# Fitting a minibinder to a DUF4031 domain-containing protein

The target, a DUF4031 domain-containing protein from Alphaproteobacteria, offers a site where nonpolar and aromatic side chains lie among many lysines and arginines. The chemical problem is to cover the greasy surface while leaving nearby charges paired or in water. All structures and binding outcomes here come from computation rather than experiment.

Target sequence: MTVYVDDTRLRLGNMIMSHMWSESLDELLAMADRIGVQRKWIQGHPTLSHGKHRNVAWVHFDISLSKKEKALRYGAVLTDRYGPVEYTARLDANSDDPKRRRKGKKMLAAVEQARERRAKEAA

Starting binder, 65 residues: SFPNLSKETQKQFKKMLEKAKKYKIDFVTEFINFFASVDDLSDEEKIDLLKLYDEEEREEEAEEQ

Co-folded model of the target and the binder:
């Protein structure tokens, strides 16, 4: 339902990139269309991703800063640097495997502690 | 300093970092892959892993040579 973007700064060539993801593949692809990102660049999807992009553990796009600005205008939600880790931990926490659920819940707690730690350092 | 991470976990993380730098791979995705591959980390170990994650992002390791 919600499309997220983070504030990570990945240098890829001459471009600065962030991540874009969603719990809904349909919403993610629709946002990609709206902001002018080709669907073929999706990473981490078992059938839609190609080549090396299949070896990625989470479904997302890399988007430029200008495309991120457009996504935000269309209602994407900005997260901090922990957004991707939090998202994948929530997938684990909601899985059918009790071991993955425990692992995911513990990482979610650790993310909150990291957020608190960074907030103290910034003050 | 990472008092809660085993030497084995630190070694695996360093190996992942070296791979990401060598092949100019998205560090965030490599961290997620790394976490998916390690088992039975304590709460304290997870905190130390996120400290490592924070240090690497500050360095902006995605630059080309």
């Amino acid at each position: 339902m919600t499309v997220y973007v983070d504030d990570t700064r990945l240098r890829l060539g001459n471009m600065i990139m962030s991540h874009m993801w969603s719990e809904s593949l349909d919403e993610l692809l629709a946002m990609a269309d709206r902001i002018g990102v080709q669907r073929k660049w999706i990473q981490g999807h078992p059938t839609l991703s190609h080549g090396k992009h299949r070896n990625v553990a989470w479904v997302h796009f890399d988007i430029s800063l200008s495309k991120k600005e457009k996504a935000l205008r269309y209602g994407a939600v900005l997260t901090d640097r922990y957004g991707p880790v939090e998202y994948t931990a929530r997938l684990d926490a909601n899985s059918d495997d009790p071991k993955r659920r425990r692992k995911g819940k513990k990482m979610l707690a650790a993310v909150e502690q990291a957020r608190e730690r960074r907030a103290k350092e910034a003050a | 300093s990472f008092p809660n991470l085993s030497k084995e976990t630190q070694k695996q993380f360093k190996k992942m970092l070296e791979k990401a730098k060598k092949y100019k791979i998205d560090f965030v995705t490599e961290f997620i892959n790394f976490f998916a591959s390690v088992d039975d980390l304590s709460d304290e170990e997870k905190i130390d892993l996120l400290k490592l994650y924070d240090e690497e992002e500050r360095e902006e390791e995605a630059e080309e040579q």

The binder meets the site mainly through helices 2 and 3 and the loops beside helix 2. Each mutant is made from the current lead, the best design so far, and compared with it. Residues belong to the binder unless marked as the target's.

## Around helix 2

Problem: Evaluate D39I: better binder, worse binder, or equivalent?

Solution: Equivalent, by prediction, so the lead stays. D39, in the loop after helix 2, forms a salt bridge with target K99, whereas isoleucine only grazes target K103. The bridge seems to be worth little, as is common for charge pairs near water.

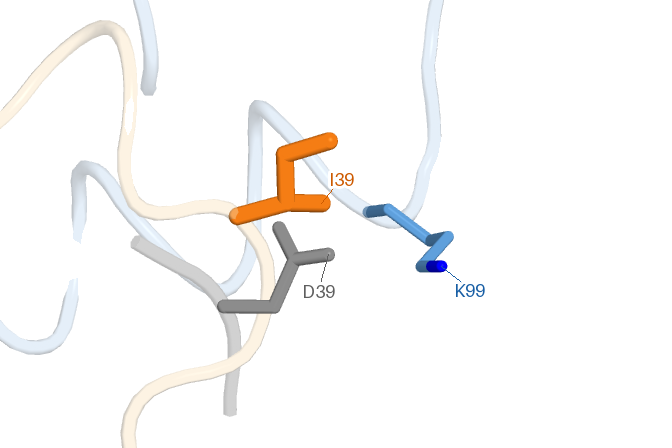
D39I is shown with the old side chain in gray, the new one in orange and target K99 in blue. These views use one predicted model apiece and draw its polar contacts as dashes; the discussion ignores those that don't recur across predictions.

Problem: Would I25L hurt how this binder sticks to the target?

Solution: No, it is predicted to help greatly, and the mutant becomes the lead. I25, in the loop before helix 2, has no lasting target contact, and leucine just brushes target L10. Elsewhere, K46 meets target K103 and D54 loses its salt bridge to target R81. These changes do not explain so large a gain.

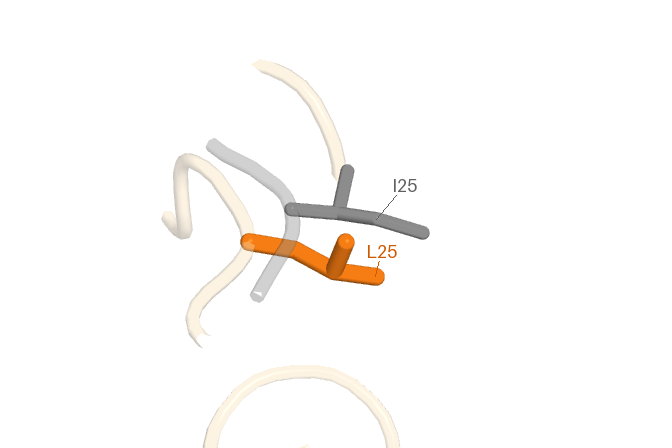
I25L is shown, with no target residue near enough to draw.

Problem: Does V28H leave the binder binding better or worse than the current lead?

Solution: Far worse, by prediction, so valine stays. V28, on helix 2, nestles against target T8, H19 and P84, while the histidine mutant cannot be placed reliably. A larger, polar ring probably fits poorly in this space.

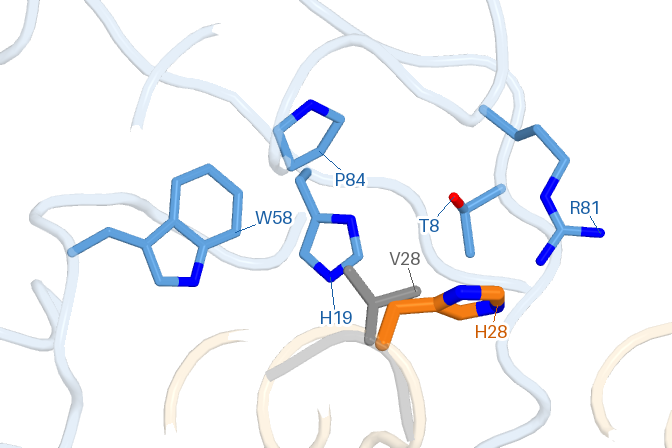
V28H is shown with target T8, H19, W58, R81 and P84.

## Helix 3 and the end of helix 2

Problem: Compare the D43E mutant with the current lead: which binds more tightly?

Solution: The mutant is expected to, and it takes the lead. D43, on helix 3, lies against target K106 and forms a salt bridge with it. Glutamate gives up that bridge but still touches target K106, reaches target A109 and hydrogen-bonds to target Q113. Its extra methylene plausibly lets it cover more of the target helix.

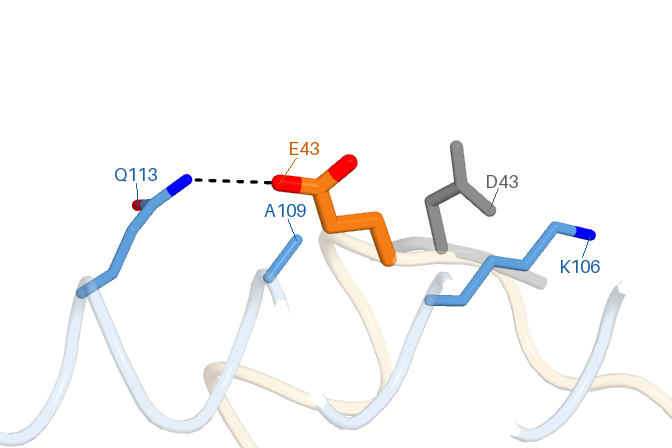
D43E is shown with target K106, A109 and Q113.

Problem: Is E57F positive, negative, or null for affinity?

Solution: Positive, by prediction, and it is carried forward. E57, on helix 3, forms salt bridges with target R81 and R118, whereas phenylalanine rests against target T8 and R81. The links from E43 to target Q113 and from R58 to target E121 also disappear. Covering the nonpolar parts of threonine and arginine may outweigh these polar losses.

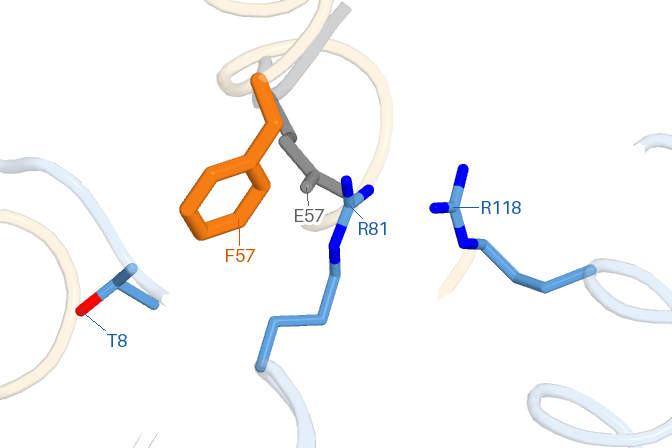
E57F is shown with target T8, R81 and R118.

Problem: Evaluate S37K: better binder, worse binder, or equivalent?

Solution: Equivalent, as modelled, and serine stays. Neither residue at this helix 2 position keeps a contact with the target. D39 gains a salt bridge to target K103, without evident benefit.

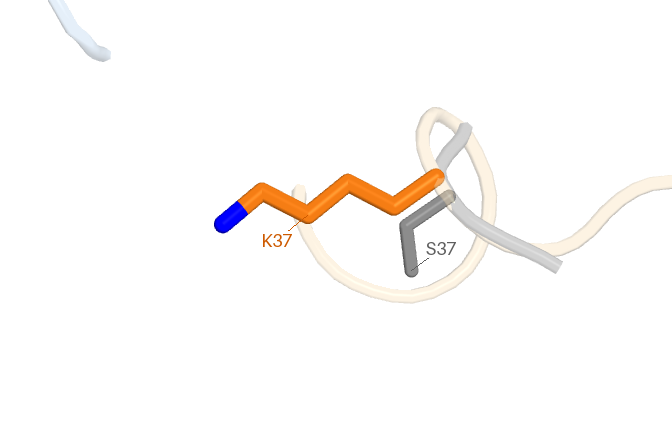
S37K is shown, with no target residue within drawing range.

Problem: Would K46L+E63L hurt how this binder sticks to the target?

Solution: Yes, it is predicted to hurt badly, and neither mutation is kept. On helix 3 of the lead, K46 lies along target K106 and M107, and E63 pairs with target R11. The mutant has no dependable bound model. Altered packing or the missing charge pair could be responsible, but the two mutations cannot be separated here.

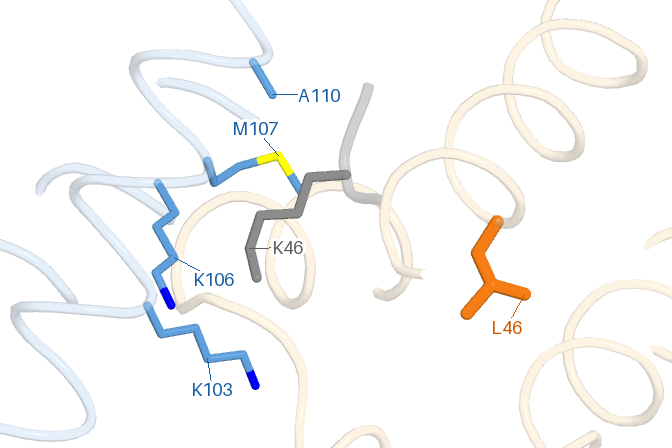
K46L is overlaid on the earlier design's pose, with target K103, K106, M107 and A110.

Problem: Does Y53L leave the binder binding better or worse than the current lead?

Solution: Much worse, by prediction, so tyrosine stays. Y53, on helix 3, presses against target R81 and Y82 and hydrogen-bonds to the backbone of that arginine. With leucine, the binder's placement becomes uncertain. Leucine has neither a broad ring nor a hydroxyl, and either loss could matter.

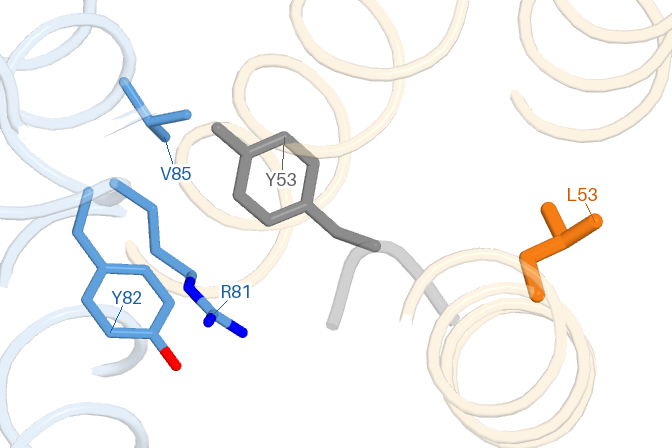
Y53L is overlaid on the earlier design's pose, with target R81, Y82 and V85.

Problem: Compare the L50F mutant with the current lead: which binds more tightly?

Solution: Neither; they are predicted to be equivalent, and leucine stays. L50, on helix 3, sits among target M107, A110, V111 and A114. Phenylalanine adds target Y82 and V85, but the binder shifts, and backbone hydrogen bonding to target K103 passes from F35 to D39 and L41. The rearrangement may cancel the benefit of wider contact.

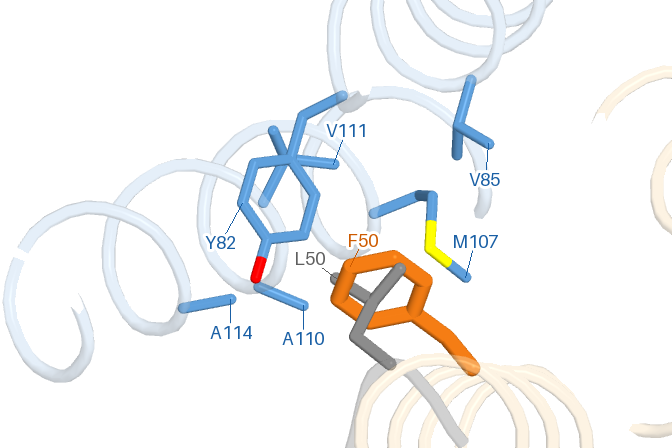
L50F is shown with target Y82, V85, M107, A110, V111 and A114.

## Helix 2 and the target's W58 loop

Problem: Is T29I+K46V positive, negative, or null for affinity?

Solution: Null, by prediction, so the lead is unchanged. T29, on helix 2, touches target V56 and W58 and hydrogen-bonds to the latter. Isoleucine keeps both neighbours and adds target H60, but loses that bond, and N33 loses its bond to the backbone of target A57. On helix 3, V46 touches target K106 and M107, as lysine does.

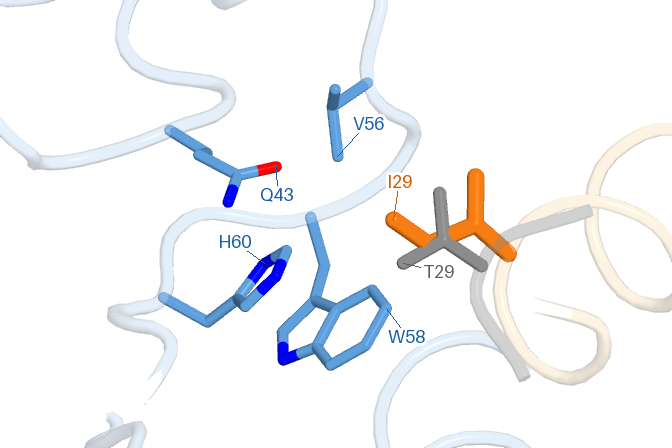
T29I from the double mutant is shown with target Q43, V56, W58 and H60.

Problem: Evaluate T29I alone: better binder, worse binder, or equivalent?

Solution: A worse binder, as computed, and it is dropped. Isoleucine again reaches target H60, while the hydrogen bonds to target W58 and A57 vanish. Added nonpolar contact apparently cannot replace threonine's hydroxyl. The comparison suggests that K46V offsets this cost in the double mutant, though the contacts do not show how.

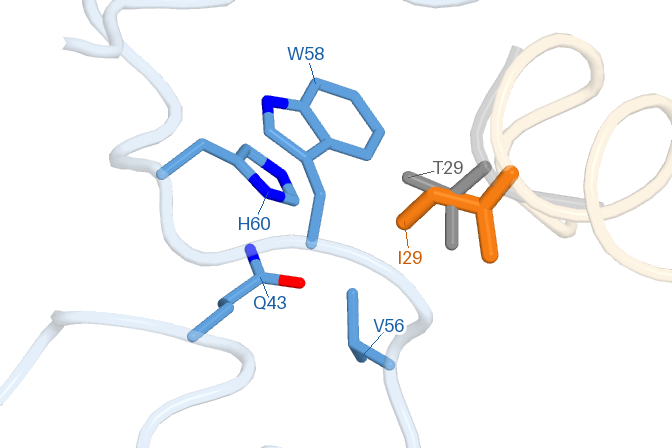
T29I is shown with target Q43, V56, W58 and H60.

Problem: Would F35L+A36K hurt how this binder sticks to the target?

Solution: No, it is expected to help, and both helix 2 mutations join the lead. L35 keeps phenylalanine's contact with target M107 and its backbone hydrogen bond to target K103, but no longer leans on that lysine. Position 36 trades a backbone bond to target K103 for contact with target A57 and a hydrogen bond to its backbone, which N33 releases. Lysine's reach may help, but neither mutation is tested alone.

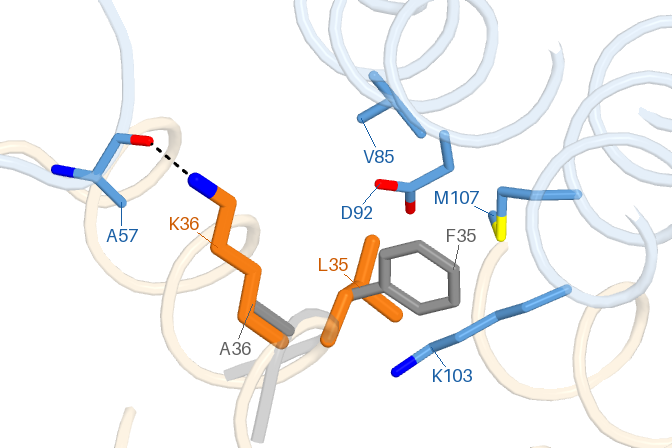
F35L+A36K is shown with target A57, V85, D92, K103 and M107.

## The target's strands and adjoining loops

Problem: Does D26I+E64D leave the binder binding better or worse than the current lead?

Solution: Worse, by prediction, so the pair is set aside. Loop residue D26 touches target L10 and H19 and hydrogen-bonds to the histidine, while isoleucine touches target L10 and L12 instead. Near the end of helix 3, E64 only skims target R11, whereas D64 forms salt bridges with target R9 and R11. Losing the histidine bond may outweigh both these bridges and the relief of repulsion between D26 and target D62.

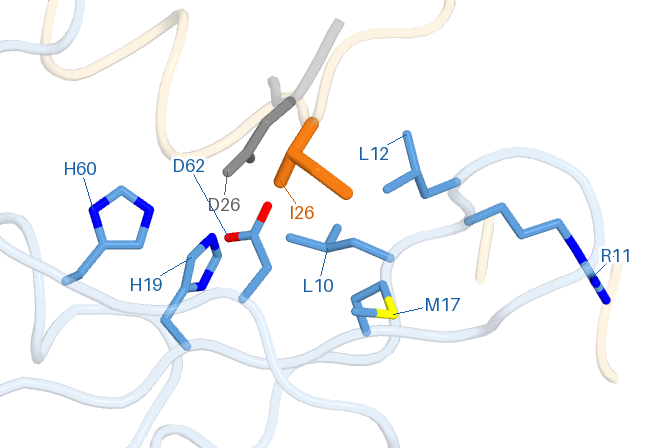
D26I is shown with target residues including L10, L12, H19 and D62.

Problem: Compare the E64N mutant with the current lead: which binds more tightly?

Solution: Neither; their computed binding is about equal, and glutamate stays. Glancing contact with target R11 becomes glancing contact with target R9 and R11. This helix end seems too loosely engaged for its charge to matter much.

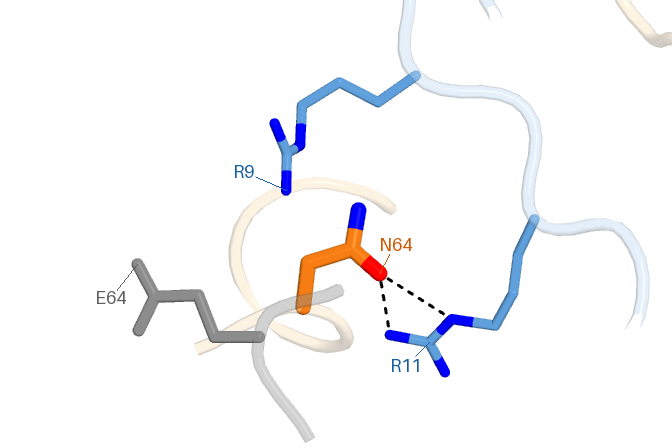
E64N is shown with target R9 and R11.

Problem: Is F57V+E60M positive, negative, or null for affinity?

Solution: Positive, by prediction, and this helix 3 mutant becomes the lead. V57 retains only a trace of phenylalanine's contact with target T8 and R81. E60 has no steady partner, but M60 settles against target L10, while D26 moves from target L10 to L12. L35 and L50 both gain target V85, and D54 loses polar links to target Y82 and R117. New nonpolar packing may explain the gain, which belongs to the pair.

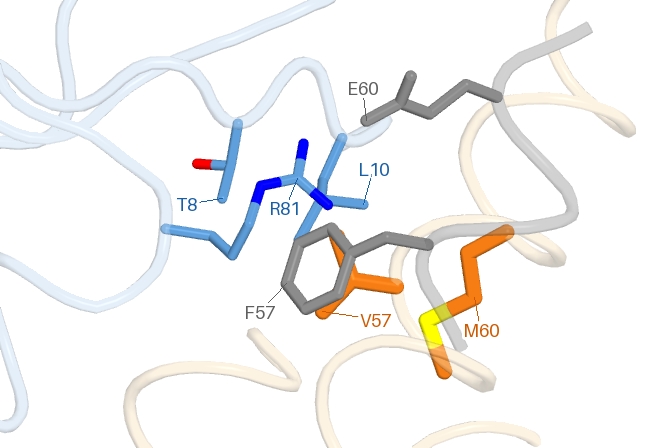
F57V+E60M is shown with target T8, L10 and R81.

Problem: Evaluate E64D alone: better binder, worse binder, or equivalent?

Solution: Equivalent, as modelled, so the lead stands. Here E64 lies against target R11 and I16 and forms a salt bridge with the arginine. The shorter aspartate loses the packing, keeps the bridge and bonds to that arginine's backbone. This points to D26I as the liability in D26I+E64D, although the lead has since changed.

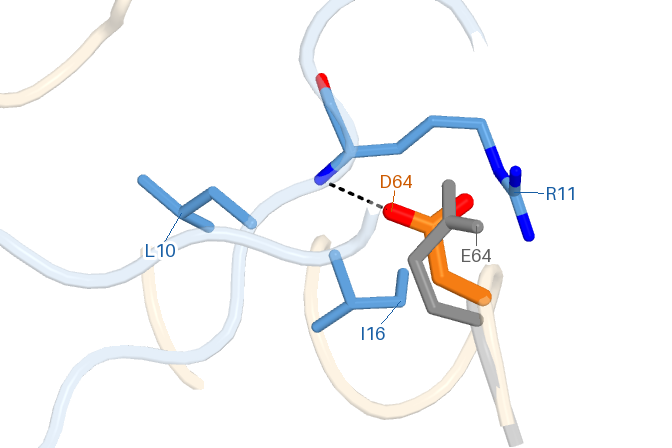
E64D is shown with target L10, R11 and I16.

Problem: Would T29I hurt how the current lead sticks to the target?

Solution: Yes, it is predicted to hurt severely, and threonine stays. T29 now rests on target W58 alone and still hydrogen-bonds to it, while the mutant yields no trustworthy placement. The hydroxyl again appears important, but the contacts leave the larger penalty unexplained.

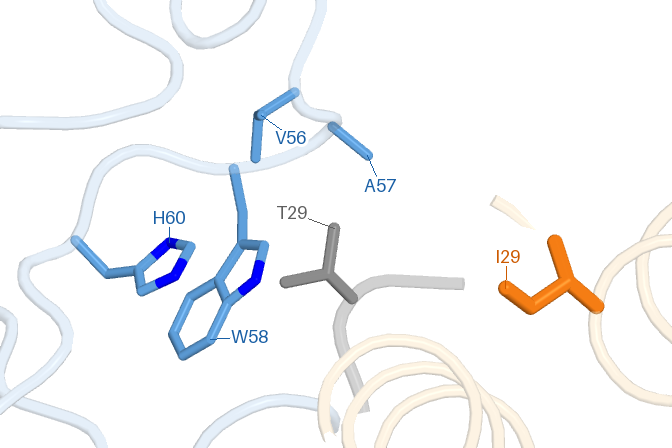
T29I is overlaid on the earlier design's pose, with target V56, A57, W58 and H60.

## The whole interface

The best design carries I25L+F35L+A36K+D43E+E57V+E60M relative to the start, and is predicted to bind far better through a confidently modelled interface.

Final sequence: SFPNLSKETQKQFKKMLEKAKKYKLDFVTEFINFLKSVDDLSEEEKIDLLKLYDEEVREMEAEEQ

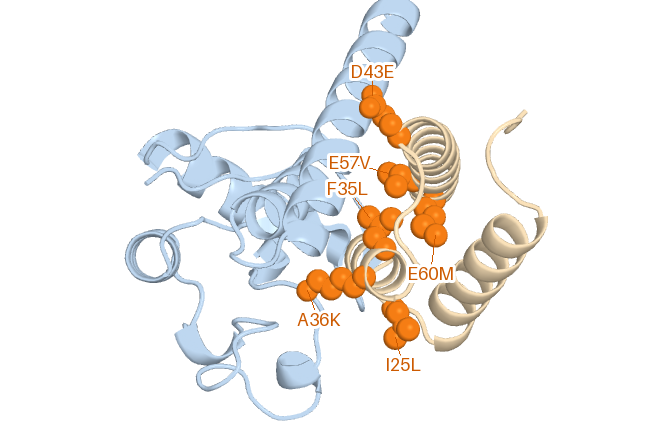
The final complex shows the target in pale blue and the binder in pale orange, with side chains that differ from the start as orange spheres.

The predictions favor a nonpolar centre with closely fitted side chains: a small valine at 28 against target H19 and P84, tyrosine at 53 against target R81 and Y82, and leucine or phenylalanine at 50 against the helix bearing target M107. F31 and I32 add packing around target W58, P84 and V85, and D54 pairs with target arginines, though these three binder positions are never varied.

Around this centre, they favor hydrogen-bonding side chains: threonine at 29 for target W58 and probably aspartate at 26 for target H19. They also prefer leucine at 25, the longer glutamate at 43, L35 together with K36, and a nonpolar residue at 57, best as V57 together with M60.

The changes to avoid, by these predictions, are histidine at 28, leucine at 53, isoleucine at 29 on its own, K46L+E63L and probably isoleucine at 26. The mutations tried singly at 37, 39 and 64 make little difference. Despite this target's many positive charges, the predictions favor fitted packing and particular hydrogen bonds over additional salt bridges.